The target is a PEGA domain-containing protein from Hydrogenovibrio sp. SC-1, possibly a single domain of it.

Target sequence: MKLNYFLVFFVALNILGCGGKNDTEPGGLDCTTSVYPGIAVYVFDQETDSPISCGATVVIGNGSFTETVTEVNLYDGFEGNCINFGALEGMVGKGSYTVIVSKVGYQDYVATDVEVVEGYCGVITTDVEVYLSK

Starting nanobody, numbered sequentially along the chain: QVQLAESGGGLVQAGGSLRLSCAASGRISDAKEMGWFRQAPGKERDFVAGIFWKTGNTYYADSVKGRFTITRDNYKNTLYLQMDSLKPEDTAVYYCKGTFSEDGYNGREDVWGQGTLVTVSS

Structure prediction before any mutation:
């Protein structure tokens, strides 16, 4: 699921929501108004390297917060079956998280200290490649 | 925004080979991951092969392992799919897909090419 939306600028004035562009930050970069996942998890079979994200469950937490993701993000313009190479995306913000990945037929995988940081234009998605053992 | 353009499709006999190219405009160095997908008539789009740009790790659907090879050329800003030992079941429109940083620093934008047709005759 794609999430929208807020608008961030461009240095100056009028930057709430869908404001217009009227400045650039150092380096000439413009920020989008899209909201991005803090963590994107791609799941693979450790023996075969086959992508197996479909049917996986990802739990992202930091002691006071928990998000559970069970759907792989589908690409724009296509409806249909899950895509195993896709990511399970958590809409978490800046922080340090424990990520637990489970799938029927596989042992659970735990990653600790998964850091999400903010850059100039908001959260920078941390991509995590997870390999599951049977 | 990066644009992707596929080429190299065509008609080939079973057992033959083709090499698909996906030329990227813009900053392919900002790729997070790229891959090849295919859609046979009346079917859903399926994963074929993928590569994570930072690590170079490659991944394949079971149906193409050992026959297809994904590679990249950063200098030419191009992703390739070498398809060997082709079967009629490989007949499909092949799409290049990439996930890129949308604003050059963060974000995720999925970009698709327009597709190139591969037909494998028996």
């Amino acid at each position: 699921m794609k999430l929208n939306y807020f608008l961030v600028f461009f240095v100056a004035l009028n930057i709430l929501g869908c404001g217009g562009k009227n400045d650039t930050e150092p380096g000439g970069l413009d920020c989008t108004t899209s909201v991005y996942p803090g963590i994107a998890v791609y799941v693979f079979d450790q023996e075969t390297d086959s992508p197996i994200s479909c049917g996986a469950t990802v739990v992202i937490g930091n002691g006071s917060f928990t998000e559970t993701v069970t759907e792989v993000n589908l690409y724009d313009g296509f409806e249909g079956n899950c895509i195993n190479f896709g990511a399970l995306e958590g809409m978490v913000g800046k922080g340090s998280y424990t990520v637990i990945v489970s799938k029927v037929g596989y042992q659970d995988y735990v990653a600790t200290d998964v850091e999400v940081v903010e850059g100039y234009c908001g959260v920078i998605t941390t991509d995590v490649e997870v390999y599951l053992s049977k | 925004q990066v644009q992707l353009a596929e080429s190299g499709g065509g008609l080939v006999q079973a057992g033959g080979s083709l090499r698909l190219s996906c030329a990227a405009s813009g900053r392919i160095s900002d790729a997070k991951e790229m891959g090849w997908f295919r859609q046979a008539p009346g079917k859903e789009r399926d994963f074929v092969a993928g590569i994570f740009w930072k690590t170079g790790n490659t991944y394949y659907a079971d149906s193409v392992k050992g026959r297809f090879t994904i590679t990249r050329d950063n200098y030419k800003n191009t992703l390739y799919l070498q398809m060997d030992s082709l079967k009629p079941e490989d007949t499909a429109v092949y799409y290049c897909k990439g996930t890129f940083s949308e604003d050059g620093y963060n974000g995720r934008e999925d970009v698709w090419g327009q597709g190139t047709l591969v037909t494998v005759s028996s």

All structures and outcomes here come from computed predictions of the interface, not from binding measurements.

Trial 1, F52R, was predicted to impair binding severely. In the starting design, the first reference, CDR2 residue Phe52 lay against the target's Tyr42, Phe44, Phe85 and Glu129. Arginine gave no reliable pose, suggesting that a possible charge pairing with Glu129 could not replace a ring in this largely aromatic patch.

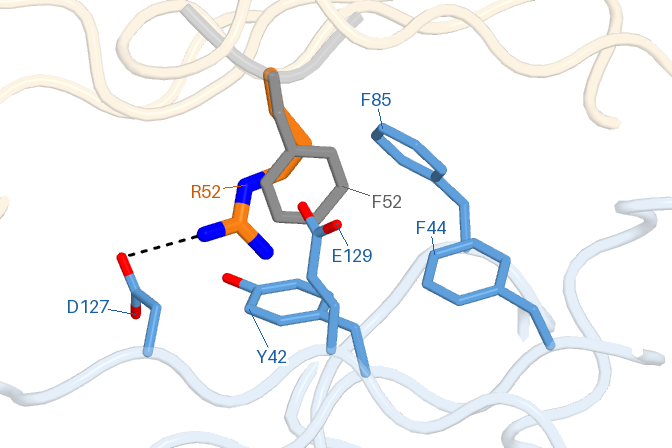
F52R beside target Tyr42, Phe44, Phe85, Asp127 and Glu129, with the old side chain gray, the new one orange and target residues blue. These views use one predicted model apiece and draw its polar contacts as dashes; the text goes by what most predictions agree on, which may be fewer bonds.

In trial 2, K32L, predicted affinity was far lower. Lys32 of CDR1 had formed a salt bridge with the target's Asp127, which leucine cannot do. The complex could no longer be placed with confidence, so the positive charge probably mattered.

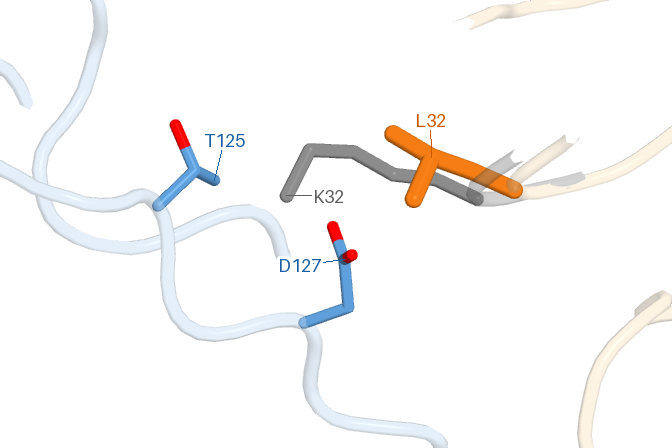
K32L with target Thr125 and Asp127.

F52A, in trial 3, was far inferior by the score. Alanine removed the ring that had met the target's aromatic patch, and the pose was again uncertain. Since neither a small nonpolar residue nor a long charged one served, the position seemed to need hydrophobic bulk.

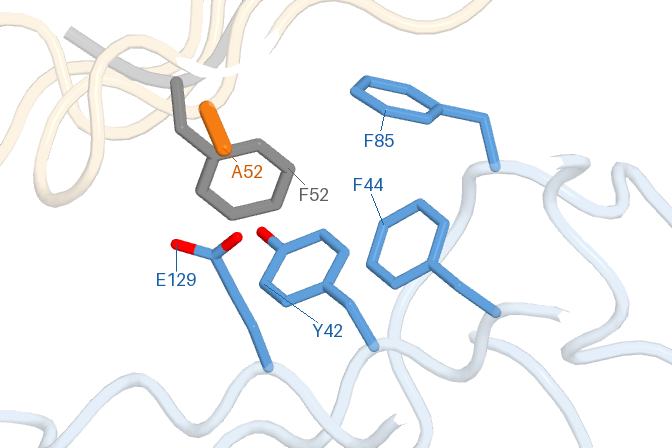
F52A laid onto the earlier pose, with target Tyr42, Phe44, Phe85 and Glu129.

Trial 4, E33T, was expected to enhance affinity greatly and became the reference. Glu33 in CDR1 had both hydrogen-bonded to and rested on the target's Tyr42; threonine kept only the packing. The binder also lost Lys97's hydrogen bond to target Tyr75 and Asn106's contact with target Val123. Those losses do not explain the gain, but removing a carboxylate near an aromatic patch on an acidic target may have lowered the cost of burial.

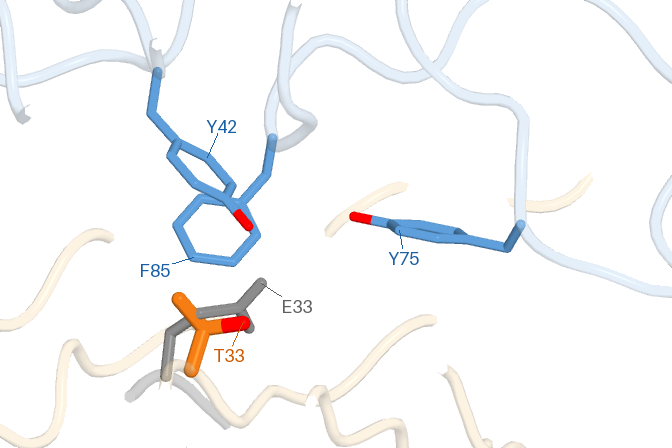
E33T with target Tyr42, Tyr75 and Phe85.

Y59N, in trial 5, was predicted to impair binding strongly. Tyr59 of CDR2 had spanned the target's Phe44, Asp49, Phe85 and Tyr131, with hydrogen bonds to Glu129 and Tyr131. Asparagine reached only Phe85 and was probably too short to stand in for the ring. The binder's Thr55 also lost its hydrogen bond to target Glu129, and Arg108 left target Pro37.

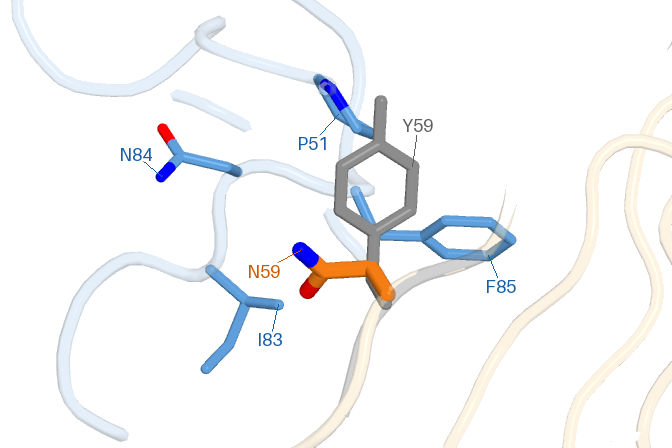
Y59N, with the old binder laid onto the new pose, near target Pro51, Ile83, Asn84 and Phe85.

Predicted affinity was much lower for D110I in trial 6. Asp110 in CDR3 had leaned on the target's Tyr75, and isoleucine kept that contact while adding Leu74. The contacts do not account for the decline, although the aspartate may have helped shape its own loop.

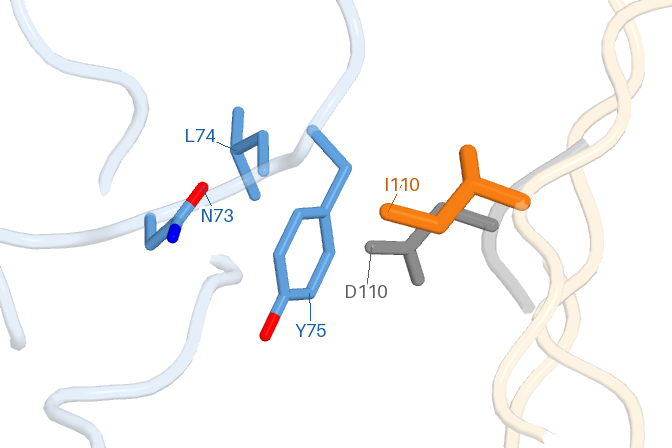
D110I with target Asn73, Leu74 and Tyr75.

Trial 7, T55G, was expected to reduce affinity sharply. Thr55 of CDR2 had sat against the target's Glu129 and hydrogen-bonded to it, whereas glycine made no lasting contact. Losing the hydroxyl was a likely cause, perhaps along with a more flexible loop.

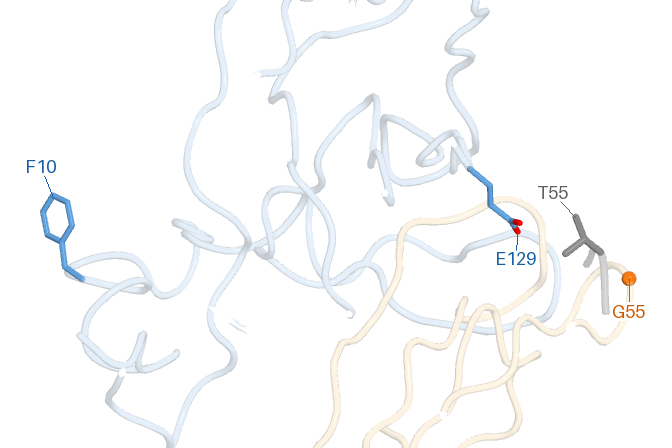
T55G with target Phe10 and Glu129.

G107A, in trial 8, was inferior by the score. Gly107 in CDR3 had only grazed the target's Tyr36, and alanine made no consistent contact. The hydrogen bond from binder Thr55 to target Glu129 also disappeared, hinting that the added methyl disturbed the loop and the way the binder sat.

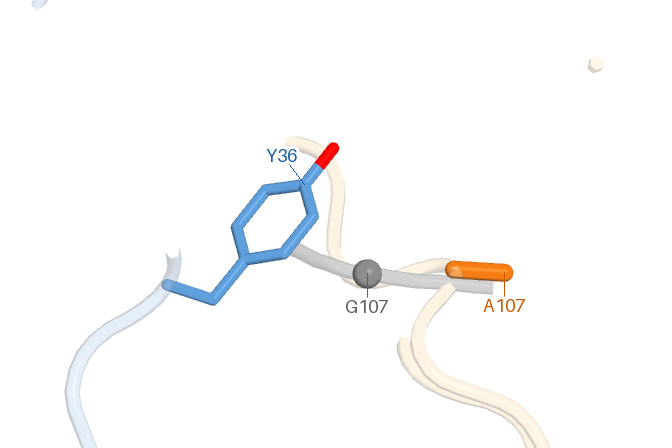
G107A with target Tyr36.

Trial 9, N57I, was predicted to improve binding, and this design, still carrying E33T, became the reference. Asn57 of CDR2 had hydrogen-bonded to the target's Glu129; isoleucine instead nestled against Phe44, Asp49 and Pro51, where a phenyl ring and a proline offer nonpolar surface.

The pose shifted too. Binder Lys32 gained packing on target Tyr42 and a salt bridge to Glu129, and framework Phe37 reached target Leu74. Meanwhile, framework Glu44, Arg45 and Phe47 lost their contacts with target Asn81, Phe78 and Pro51, respectively. The benefit may therefore have come from the new seating as well as the isoleucine's own packing.

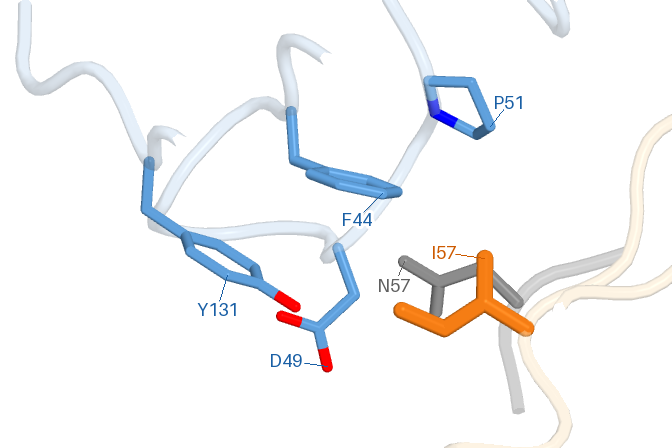
N57I, with the old binder laid onto the new pose, near target Phe44, Asp49, Pro51 and Tyr131.

Y105V, in trial 10, left predicted affinity about the same. Tyr105 of CDR3 had covered the target's Leu29 and Tyr120 and made a main-chain hydrogen bond with Cys121. Valine kept only that bond, suggesting that the ring contributed little.

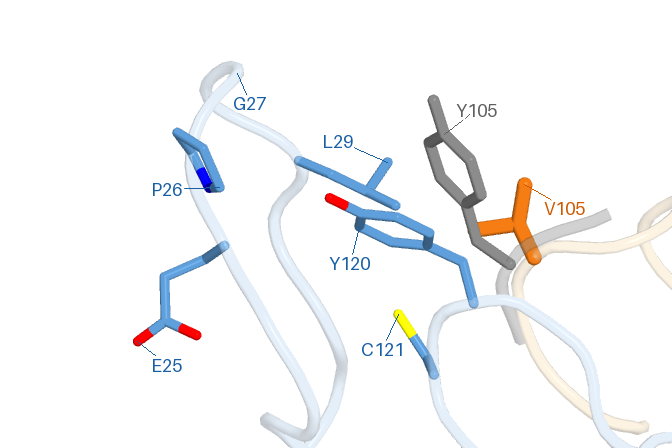
Y105V with target Leu29, Tyr120 and Cys121.

Trial 11, N106T, was level with the reference by the score. Asn106 in CDR3 had hydrogen-bonded to both the backbone and side chain of target Thr32, and packed against Thr32 and Tyr36. Threonine retained only Tyr36, and binder Glu102 slipped off target Ile124. Those hydrogen bonds may have done little more than replace bonds to water.

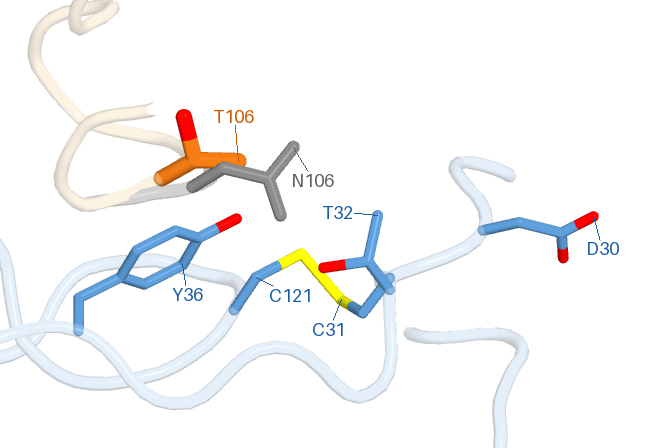
N106T with target Thr32, Tyr36 and Cys121.

T99N, in trial 12, was expected to make little difference to affinity. Both residues at this CDR3 position merely brushed the target's Tyr42. Binder Lys32 gained packing on target Glu129, and Glu109 a hydrogen bond to target Tyr36. These gains may have been offset by the loss of Glu102's contact with target Ile124 and Asn106's bond to the target's Thr32 backbone.

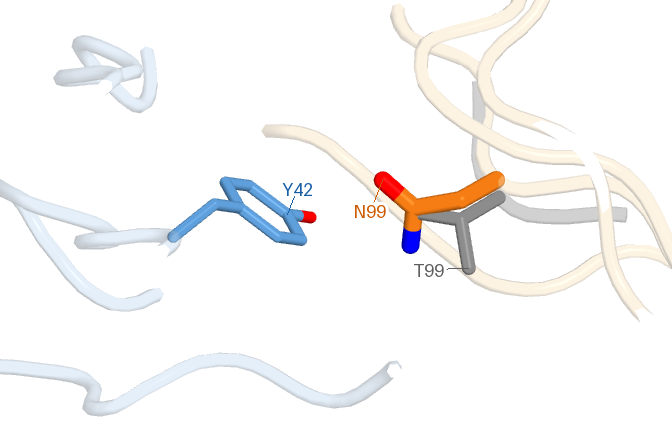
T99N with target Tyr42.

In trial 13, G50W was predicted to impair binding severely. Gly50 of CDR2 had been just within reach of the target's Phe85, and tryptophan yielded no dependable pose. There was probably no room for an indole, so the glycine's sparse contact need not have meant an empty pocket.

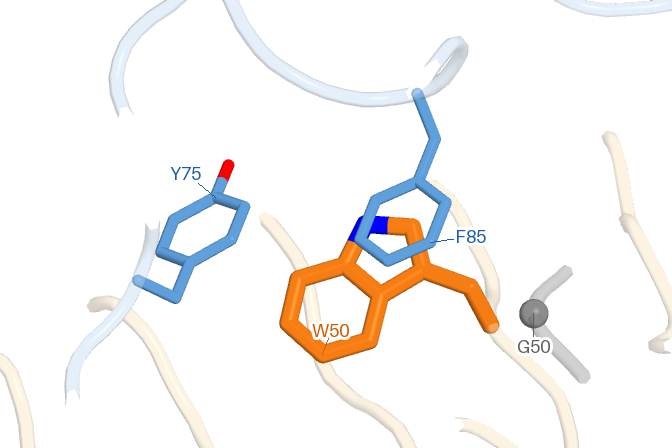
G50W with target Tyr75 and Phe85.

Predicted affinity was essentially unchanged by N106A in trial 14. Alanine gave up the asparagine's bonds to target Thr32 and lay against Tyr36, Cys121 and Gly122. Binder Ile57 gained target Tyr131, while Glu102 lost target Ile124 and Tyr105 lost its main-chain bond to target Cys121. As with threonine, the bonds to Thr32 appeared dispensable.

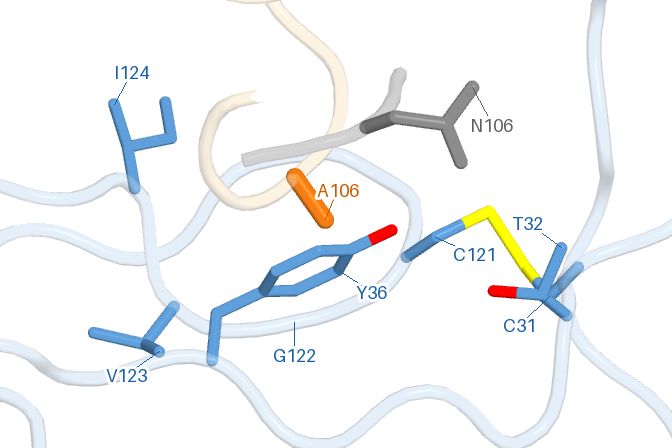
N106A with target Thr32, Tyr36, Cys121 and Gly122.

Trial 15, Y105W, was comparable to the reference by the score. Tryptophan kept the tyrosine's packing on target Leu29 and Tyr120 but touched Cys121 without the main-chain bond. Binder Asn106 also lost its bond to the target's Thr32 backbone. A larger ring seemed to offer no net advantage among these loops.

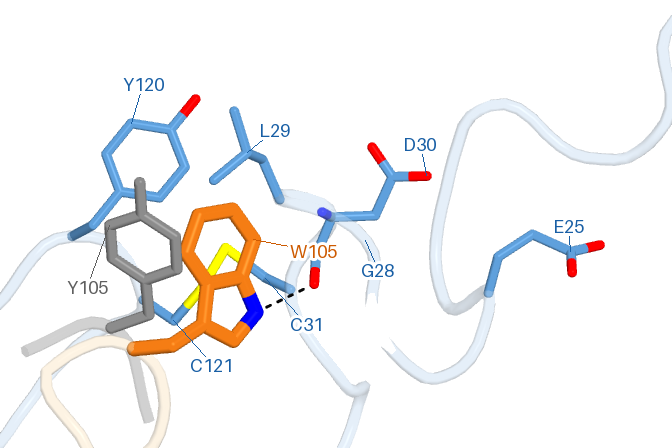
Y105W with target Leu29, Tyr120 and Cys121.

E102H, in trial 16, was predicted to leave binding much as it was. Glu102 of CDR3 had rested on the target's Ile124, while histidine found no stable partner. Binder Gly104 gained a main-chain bond with target Tyr120, and Lys32 packed on target Glu129. Either these compensated or the original contact was worth little.

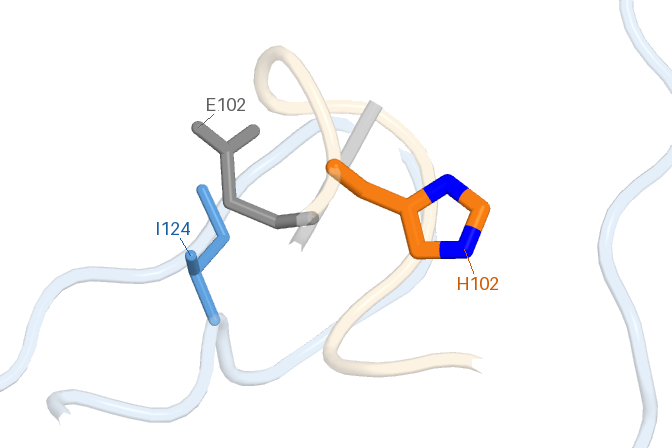
E102H with target Ile124.

For Y105R, in trial 17, predicted affinity barely moved. Arginine kept the packing on target Leu29 and the main-chain bond with Cys121, but lost Tyr120. With valine, tryptophan and arginine all tolerated, this position appeared largely indifferent to side-chain size and charge.

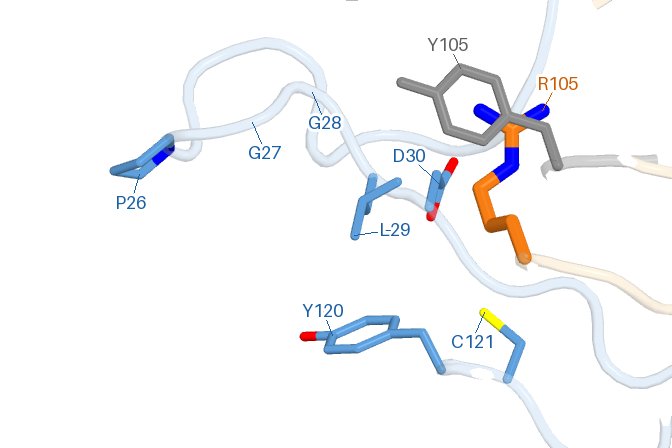
Y105R with target Leu29, Tyr120 and Cys121.

The best design overall was the reference from trial 9, E33T+N57I. It was far superior to the start by the score, and its interface was confidently predicted.

Final sequence: QVQLAESGGGLVQAGGSLRLSCAASGRISDAKTMGWFRQAPGKERDFVAGIFWKTGITYYADSVKGRFTITRDNYKNTLYLQMDSLKPEDTAVYYCKGTFSEDGYNGREDVWGQGTLVTVSS

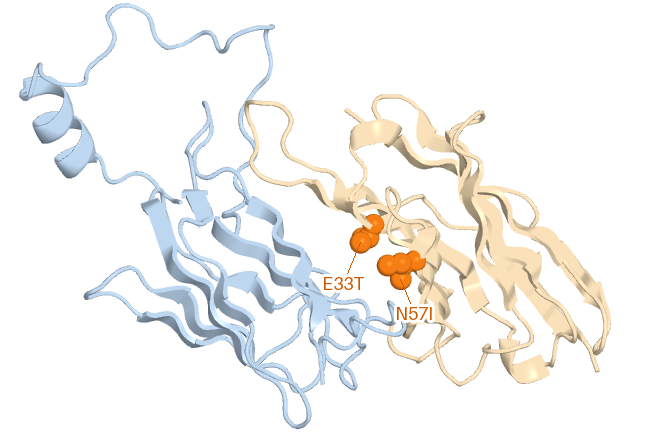
The whole final complex, with the target pale blue, the binder pale orange and the side chains that differ from the start as orange spheres.

The predictions favored a binder that covered the target's Tyr42, Phe44, Pro51 and Phe85 with uncharged, well-fitting side chains: a small threonine at 33, aromatic rings at 52 and 59, and a nonpolar isoleucine at 57. Beside that patch, they favored a positive charge at binder position 32, facing target Asp127 and Glu129. Binder Arg108 paired with target Glu89 and Asp127, and framework Phe37, Phe47 and Trp112 together covered target Leu74, Tyr75, Ile83 and Phe85, though none of these four was edited.

The predictions argued against shrinking binder Phe52 or Tyr59, putting charge at 52, neutralizing Lys32 or enlarging Gly50 and Gly107. They also favored keeping Thr55 and Asp110, although these, like Tyr59 and Gly107, were tested only before the pose shifted. CDR3 positions 99, 102, 105 and 106 accepted every edit tried without a clear gain, so the modelled affinity appeared to depend much more on fit at the aromatic patch and on pairing with the acidic residues beside it.